Student: How does a binder grip a mostly helical surface where acidic and basic side chains lie among hydrophobic ones?

Tutor: It has to cover the hydrophobic patches while finding partners for the charged groups it buries. Here the target is an aryl-sulfate sulfotransferase from an unclassified Hyphomicrobium, possibly just one domain of it, and the binder is a nanobody. Structures and binding outcomes alike are computed by a model, not measured.

Student: These are the sequences, numbered straight along each chain without an antibody scheme.

Target: MSRPVKRSFSLRGHQTSISLEQPFWDALKDAAEKEGKTPAAIVAEIDEARGDSGLSGAVRMWILDYFRRRRALEDYNGGNRD

Starting nanobody: QVQLVESGGGLVQAGGSLRLACIASGRIFGSLDMAWFRQAPGKEREFVAAISHTGRSTYYGESVKGRFTISRDNAKNTVYLQMNRLKPEDTAVYFCAAGVILRSNIYDPKKYAFWGQGTQVTVSS

Each trial mutates the nanobody and is compared with the running best. What does F114L in CDR3 do in trial 1?

Tutor: Predicted affinity is about the same. Leucine rests against target L73 as phenylalanine does, so that contact seems not to need a ring. The starting design remains the running best.

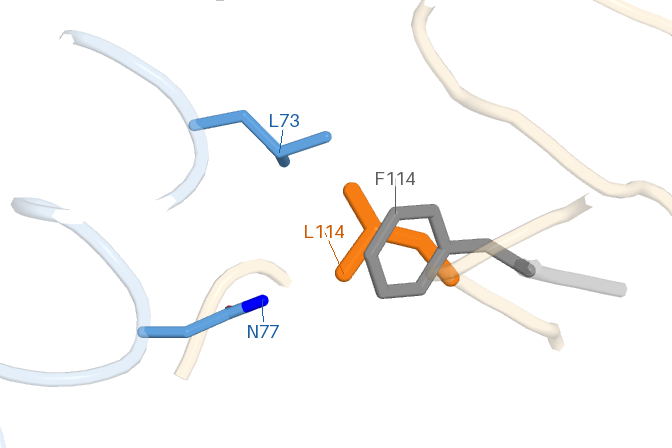
F114L beside target L73 and N77, with the old side chain gray, the new one orange and target residues blue. Dashes in these pictures mark polar contacts in a single prediction; the discussion ignores those that don't recur across predictions.

Student: Trial 2 pairs H53Y in CDR2 with N105S in CDR3.

Tutor: Predicted affinity hardly moves, and neither is kept. Tyrosine retains histidine's hydrogen bond to target D65 and adds packing there, but lies against target R69 without hydrogen bonding to it. Binder position 105 only grazes the target with either residue.

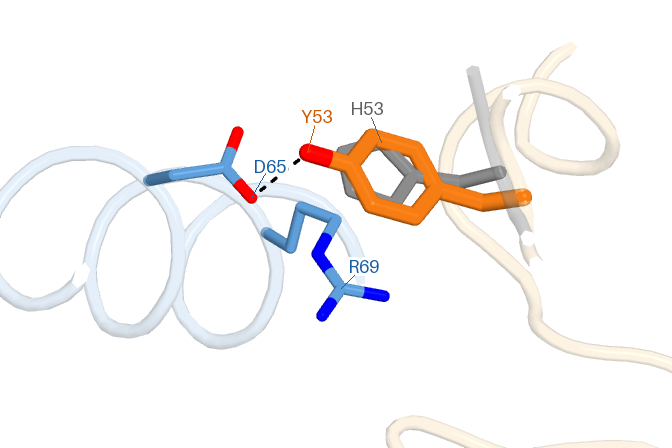
H53Y with target D65 and R69.

Student: What about V100Y and N105D, both in CDR3, in trial 3?

Tutor: Predicted affinity is far lower, and the complex cannot be placed reliably. Binder V100 normally nestles against target Y66, R69 and R70. Tyrosine may be too bulky there, though the new charge at 105 could also be responsible.

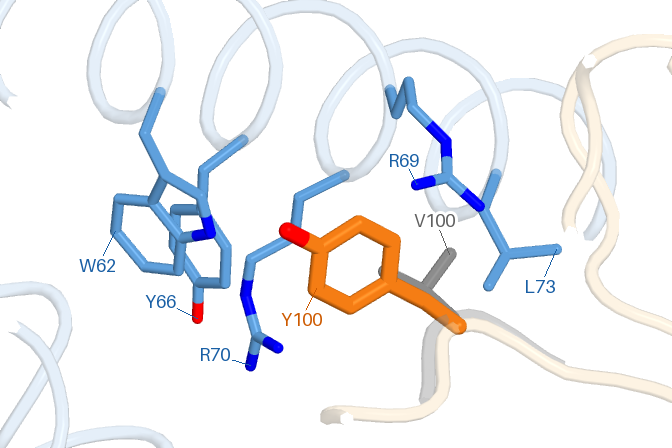
V100Y with target W62, Y66, R69, R70 and L73.

Student: Trial 4 combines V100D with F114G.

Tutor: This gives much lower predicted affinity, again with an uncertain pose. Aspartate might look suited to the target's arginines, but valine offers a nonpolar surface, and burying a charge is costly. Glycine also removes the side chain covering target L73, so the blame can't be assigned.

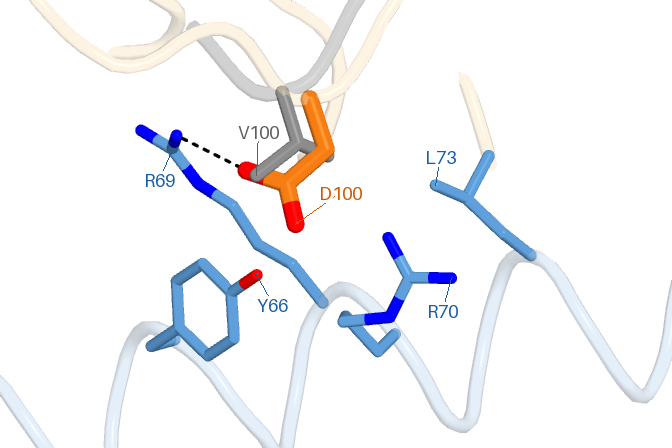
V100D with target Y66, R69, R70 and L73.

Student: And trial 5, with D33T in CDR1 and L102F in CDR3?

Tutor: Predicted affinity is lower, with no trustworthy pose. Threonine cannot replace binder D33's salt bridge to target R69, and phenylalanine may crowd leucine's place among target E35, K37, I42 and W62. Either could account for it.

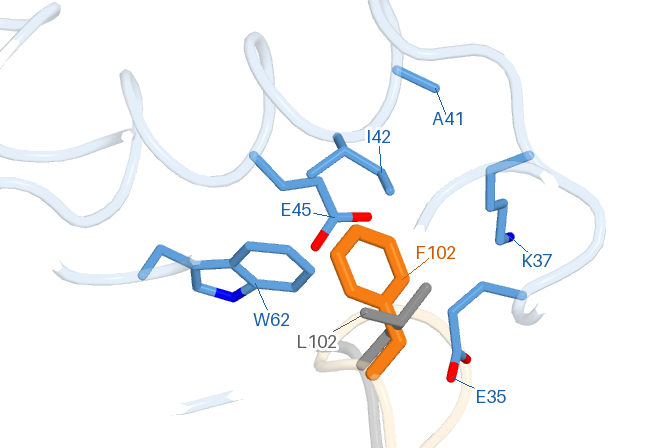
L102F with target E35, K37, A41, I42, E45 and W62.

Student: Trial 6 makes L102V alone.

Tutor: It comes out lower in predicted affinity. The shorter valine keeps target E35 and W62 and touches Y66, but loses K37 and I42. Binder N105 gains hydrogen bonds to target E35 and K37, apparently too little compensation here. The starting design still stands.

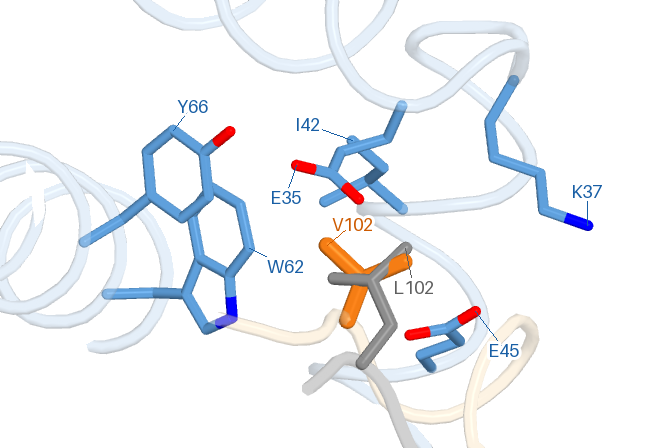
L102V with target E35, K37, I42, E45, W62 and Y66.

Student: Trial 7 brings S31Q in CDR1 and I101T in CDR3.

Tutor: Predicted affinity is higher, and both enter the running best. Glutamine keeps serine's packing and backbone hydrogen bond with target R69. Threonine hydrogen bonds to target E35, where isoleucine has no lasting contact. Binder L102 adds a backbone bond to E35 and packing on target E45, and binder V100 reaches target L73, although binder H53 loses its bond to target D65. The new hydroxyl is a plausible contributor, but neither mutation is tested alone.

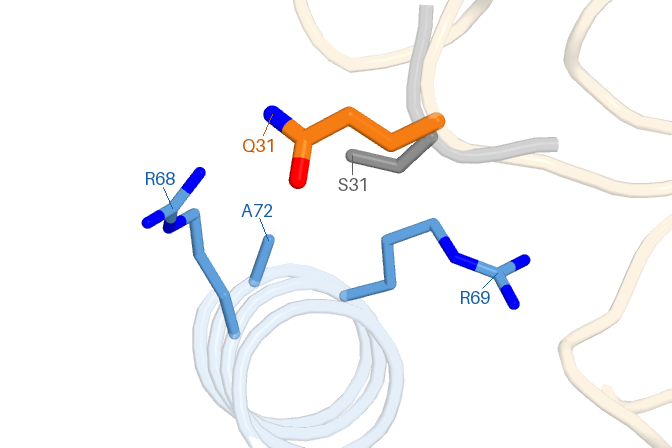
S31Q with target R68, R69 and A72.

Student: Trial 8 revisits those positions with Q31D and T101G.

Tutor: The pair has lower predicted affinity and is dropped. Aspartate keeps the contacts with target R69 and adds a salt bridge to R68, but glycine gives up the bond to target E35, and binder A113 leaves target L73. Glycine may also loosen the loop. An extra salt bridge does not guarantee a net gain.

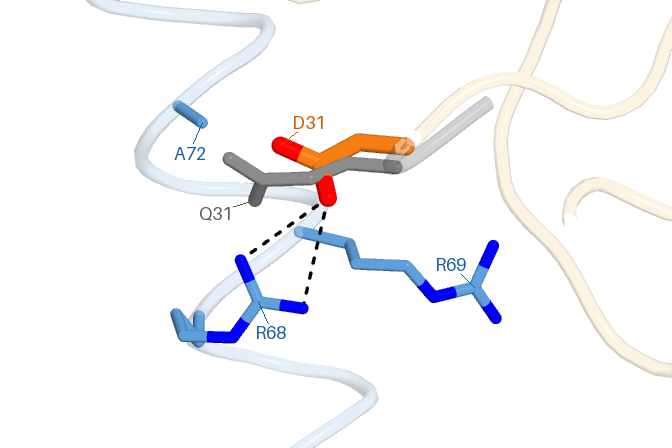
Q31D with target R68, R69 and A72.

Student: How do G26N in CDR1 and S104T in CDR3 fare in trial 9?

Tutor: Predicted affinity is lower, so neither stays. Asparagine packs against target Y76, which glycine only brushes. Threonine retains serine's hydrogen bonds to target E45, adds packing there and bonds to target K37. These contacts don't explain the loss.

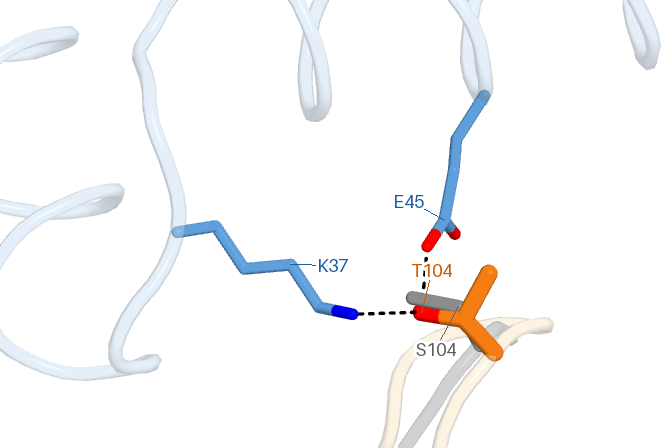
S104T with target K37 and E45.

Student: Trial 10 puts H53Y and L102V together.

Tutor: Now predicted affinity is higher, and both join the running best. Tyrosine trades histidine's hydrogen bond with target R69 for one with D65, and packs against both. Valine holds target E35 and W62 but gives up leucine's other contacts, including the backbone bond to E35. Neither mutation brings a gain in its earlier trial, so their value seems to depend on each other or on binder Q31 and T101.

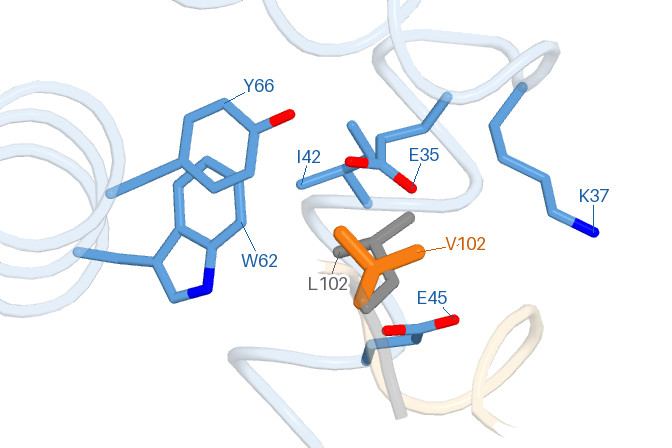
L102V with target E35, K37, I42, E45, W62 and Y66.

Student: Next is trial 11, V102I with N105S.

Tutor: Predicted affinity is far lower, and both are discarded. Isoleucine touches more of the target, adding K37, E45 and Y66. But binder N105 by now hydrogen bonds to target K37 and to E35's side chain and backbone, and serine loses all that. Binder T101 and K111 also lose their bonds to target E35 and K34. N105S may be tolerated in trial 2 because asparagine has little to do there, though isoleucine could contribute here.

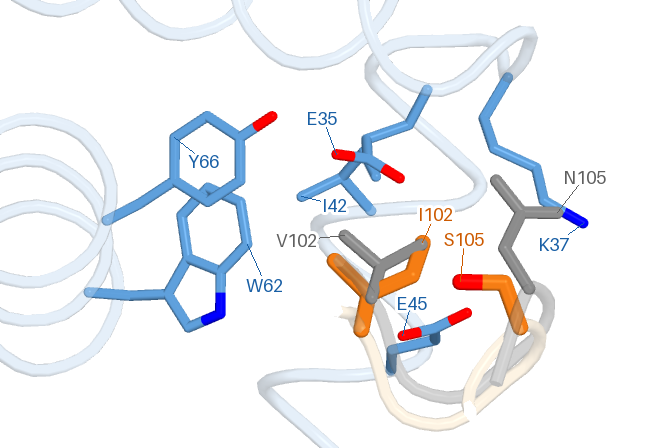
V102I and N105S with target E35, K37, I42, E45, W62 and Y66.

Student: What does Y53R do in trial 12?

Tutor: It leaves predicted affinity lower. Arginine forms a salt bridge with target D65, but also brings positive charge close to target R69. Neutral tyrosine can engage both without repulsion, which probably explains why it keeps its place.

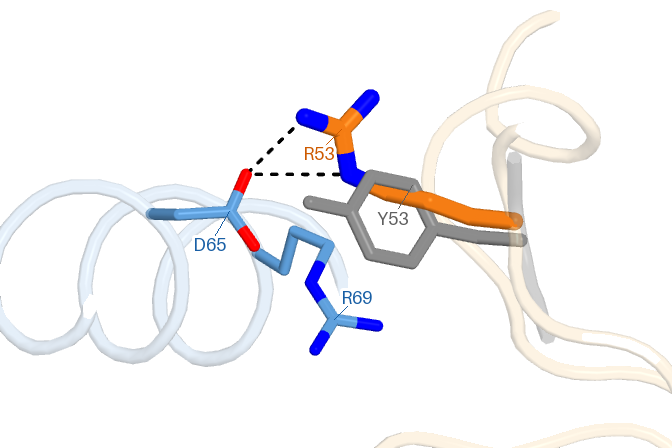
Y53R with target D65 and R69.

Student: And N105K by itself in trial 13?

Tutor: Predicted affinity is much lower. Lysine scarcely touches target E35, and asparagine's hydrogen bonds to E35 and K37 vanish. A new salt bridge from binder K111 to E35 doesn't make up for it. A short amide that both donates and accepts hydrogen bonds appears to suit this mixed-charge spot, so N105 stays.

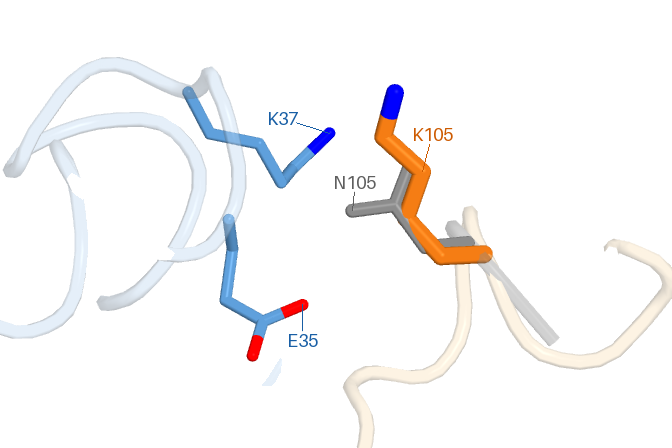
N105K with target E35 and K37.

Student: Trial 14 is L32G, in CDR1.

Tutor: The result is far lower predicted affinity, with no dependable pose, and the mutation is rejected. Leucine only grazes target L73, so lost contact is a poor explanation. It may instead support the loop that presents binder Q31 and D33 to target R69.

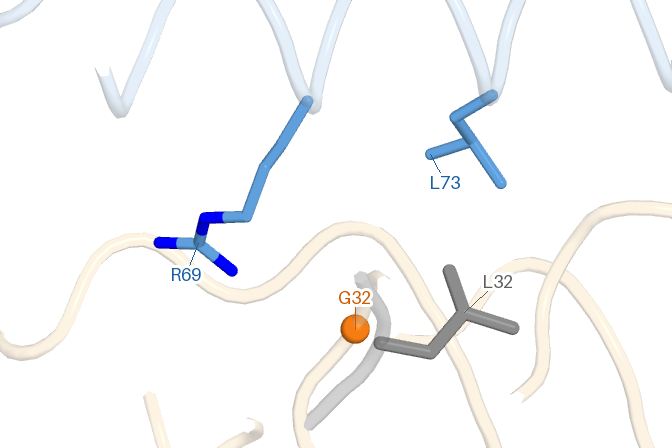
L32G laid onto the earlier design's pose, with target R69 and L73.

Student: Trial 15 tries D33E and S104Y.

Tutor: Predicted affinity is far lower here, and neither is kept. Glutamate preserves the salt bridge to target R69. Tyrosine packs on target E45 and hydrogen bonds to E48, but forfeits serine's bonds to E45 and K37. A new backbone bond from binder Q1 to target Y76 doesn't rescue it. I suspect the lost serine bonds, though glutamate's extra length could matter too.

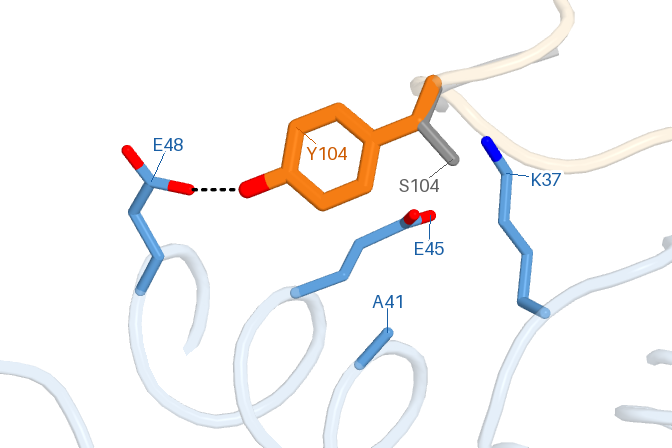
S104Y with target K37, A41, E45 and E48.

Student: Trial 16 returns to F114L.

Tutor: This time predicted affinity is higher, and the mutation enters the running best. Phenylalanine lies against target L73 and N77, whereas leucine lies against L73 and Y76. In trial 1 leucine packs only on L73, so the intervening mutations may position it to reach the aromatic ring.

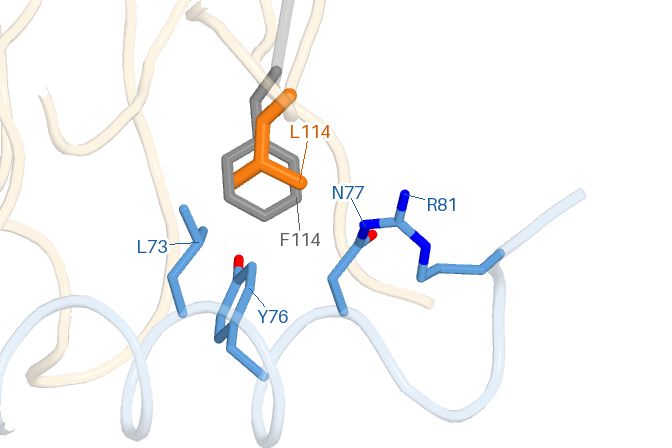
F114L with target L73, Y76, N77 and R81.

Student: What of D33N with K111G, in CDR3, in trial 17?

Tutor: Together they give lower predicted affinity and are dropped. Uncharged asparagine loses the salt bridge and hardly meets target R69. Glycine loses lysine's bond to the backbone of target K34 and its packing on E35. Binder V102 gains a backbone bond to E35 but stops packing on target E45. Either mutation could explain the decline.

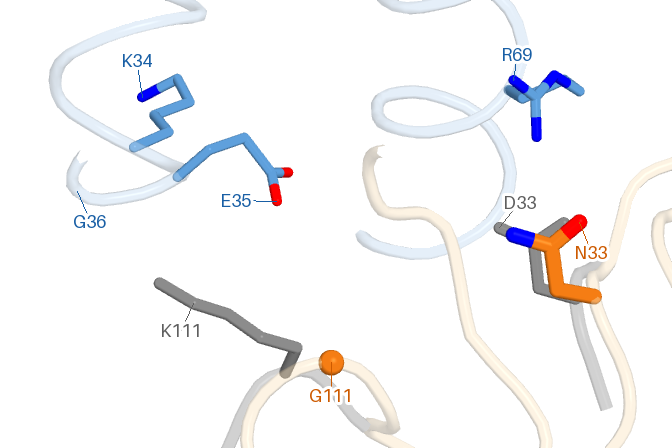
K111G and D33N with target K34, E35, G36 and R69.

Student: Trial 18 pairs I28V in CDR1 with R103K in CDR3.

Tutor: Predicted affinity is essentially unchanged, so the running best stands. Valine keeps target Y76 and exchanges L73 for A72. Lysine reproduces arginine's salt bridge to target E48 and its backbone bond to E45. Both preserve the original chemistry, which fits the outcome.

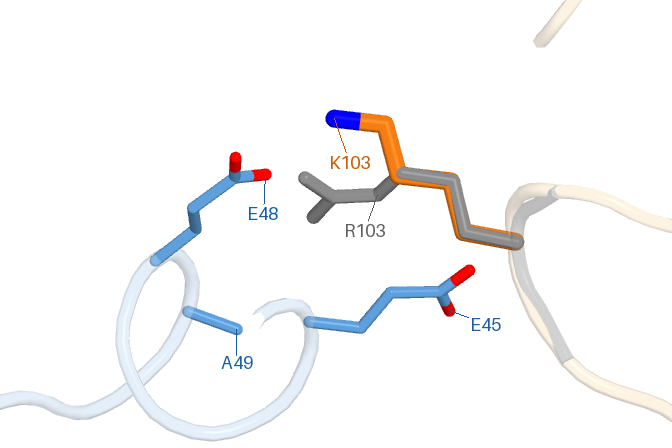
R103K with target E45, E48 and A49.

Student: Which design is best overall?

Tutor: The one from trial 16, carrying S31Q, H53Y, I101T, L102V and F114L. Its predicted affinity is far higher than the start's, and its interface is modelled with confidence.

Final nanobody: QVQLVESGGGLVQAGGSLRLACIASGRIFGQLDMAWFRQAPGKEREFVAAISYTGRSTYYGESVKGRFTISRDNAKNTVYLQMNRLKPEDTAVYFCAAGVTVRSNIYDPKKYALWGQGTQVTVSS

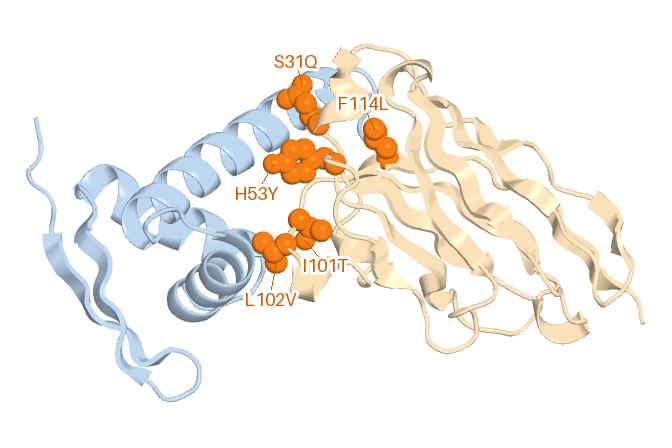
The whole final complex, with the target pale blue, the binder pale orange and the side chains that differ from the start as orange spheres.

Student: So what does this target want from a binder?

Tutor: Around target R69, the predictions favor an aspartate at binder 33 for the salt bridge, a neutral tyrosine at 53 spanning target D65 and R69, and a compact valine at 100. Target L73 and Y76 take aliphatic side chains at binder 28 and 114, while binder L32 seems needed for support.

Near target E35, K37 and E45, they favor small, neutral hydrogen bonders: binder T101, S104 and N105. These surround a modest hydrophobe at binder 102 against target W62, with valine there in the best design. Either arginine or lysine at binder 103 can pair with target E48.

The predictions argue against positive charge at binder 53 or 105 and against glycine at 32. Less certainly, since the mutations come in pairs, they discourage bulky rings at 100, 102 or 104, an acid at 100, and losing the charge at 33. More contacts do not always mean higher predicted affinity, and a mutation that does nothing in one design can help once the rest of the binder changes.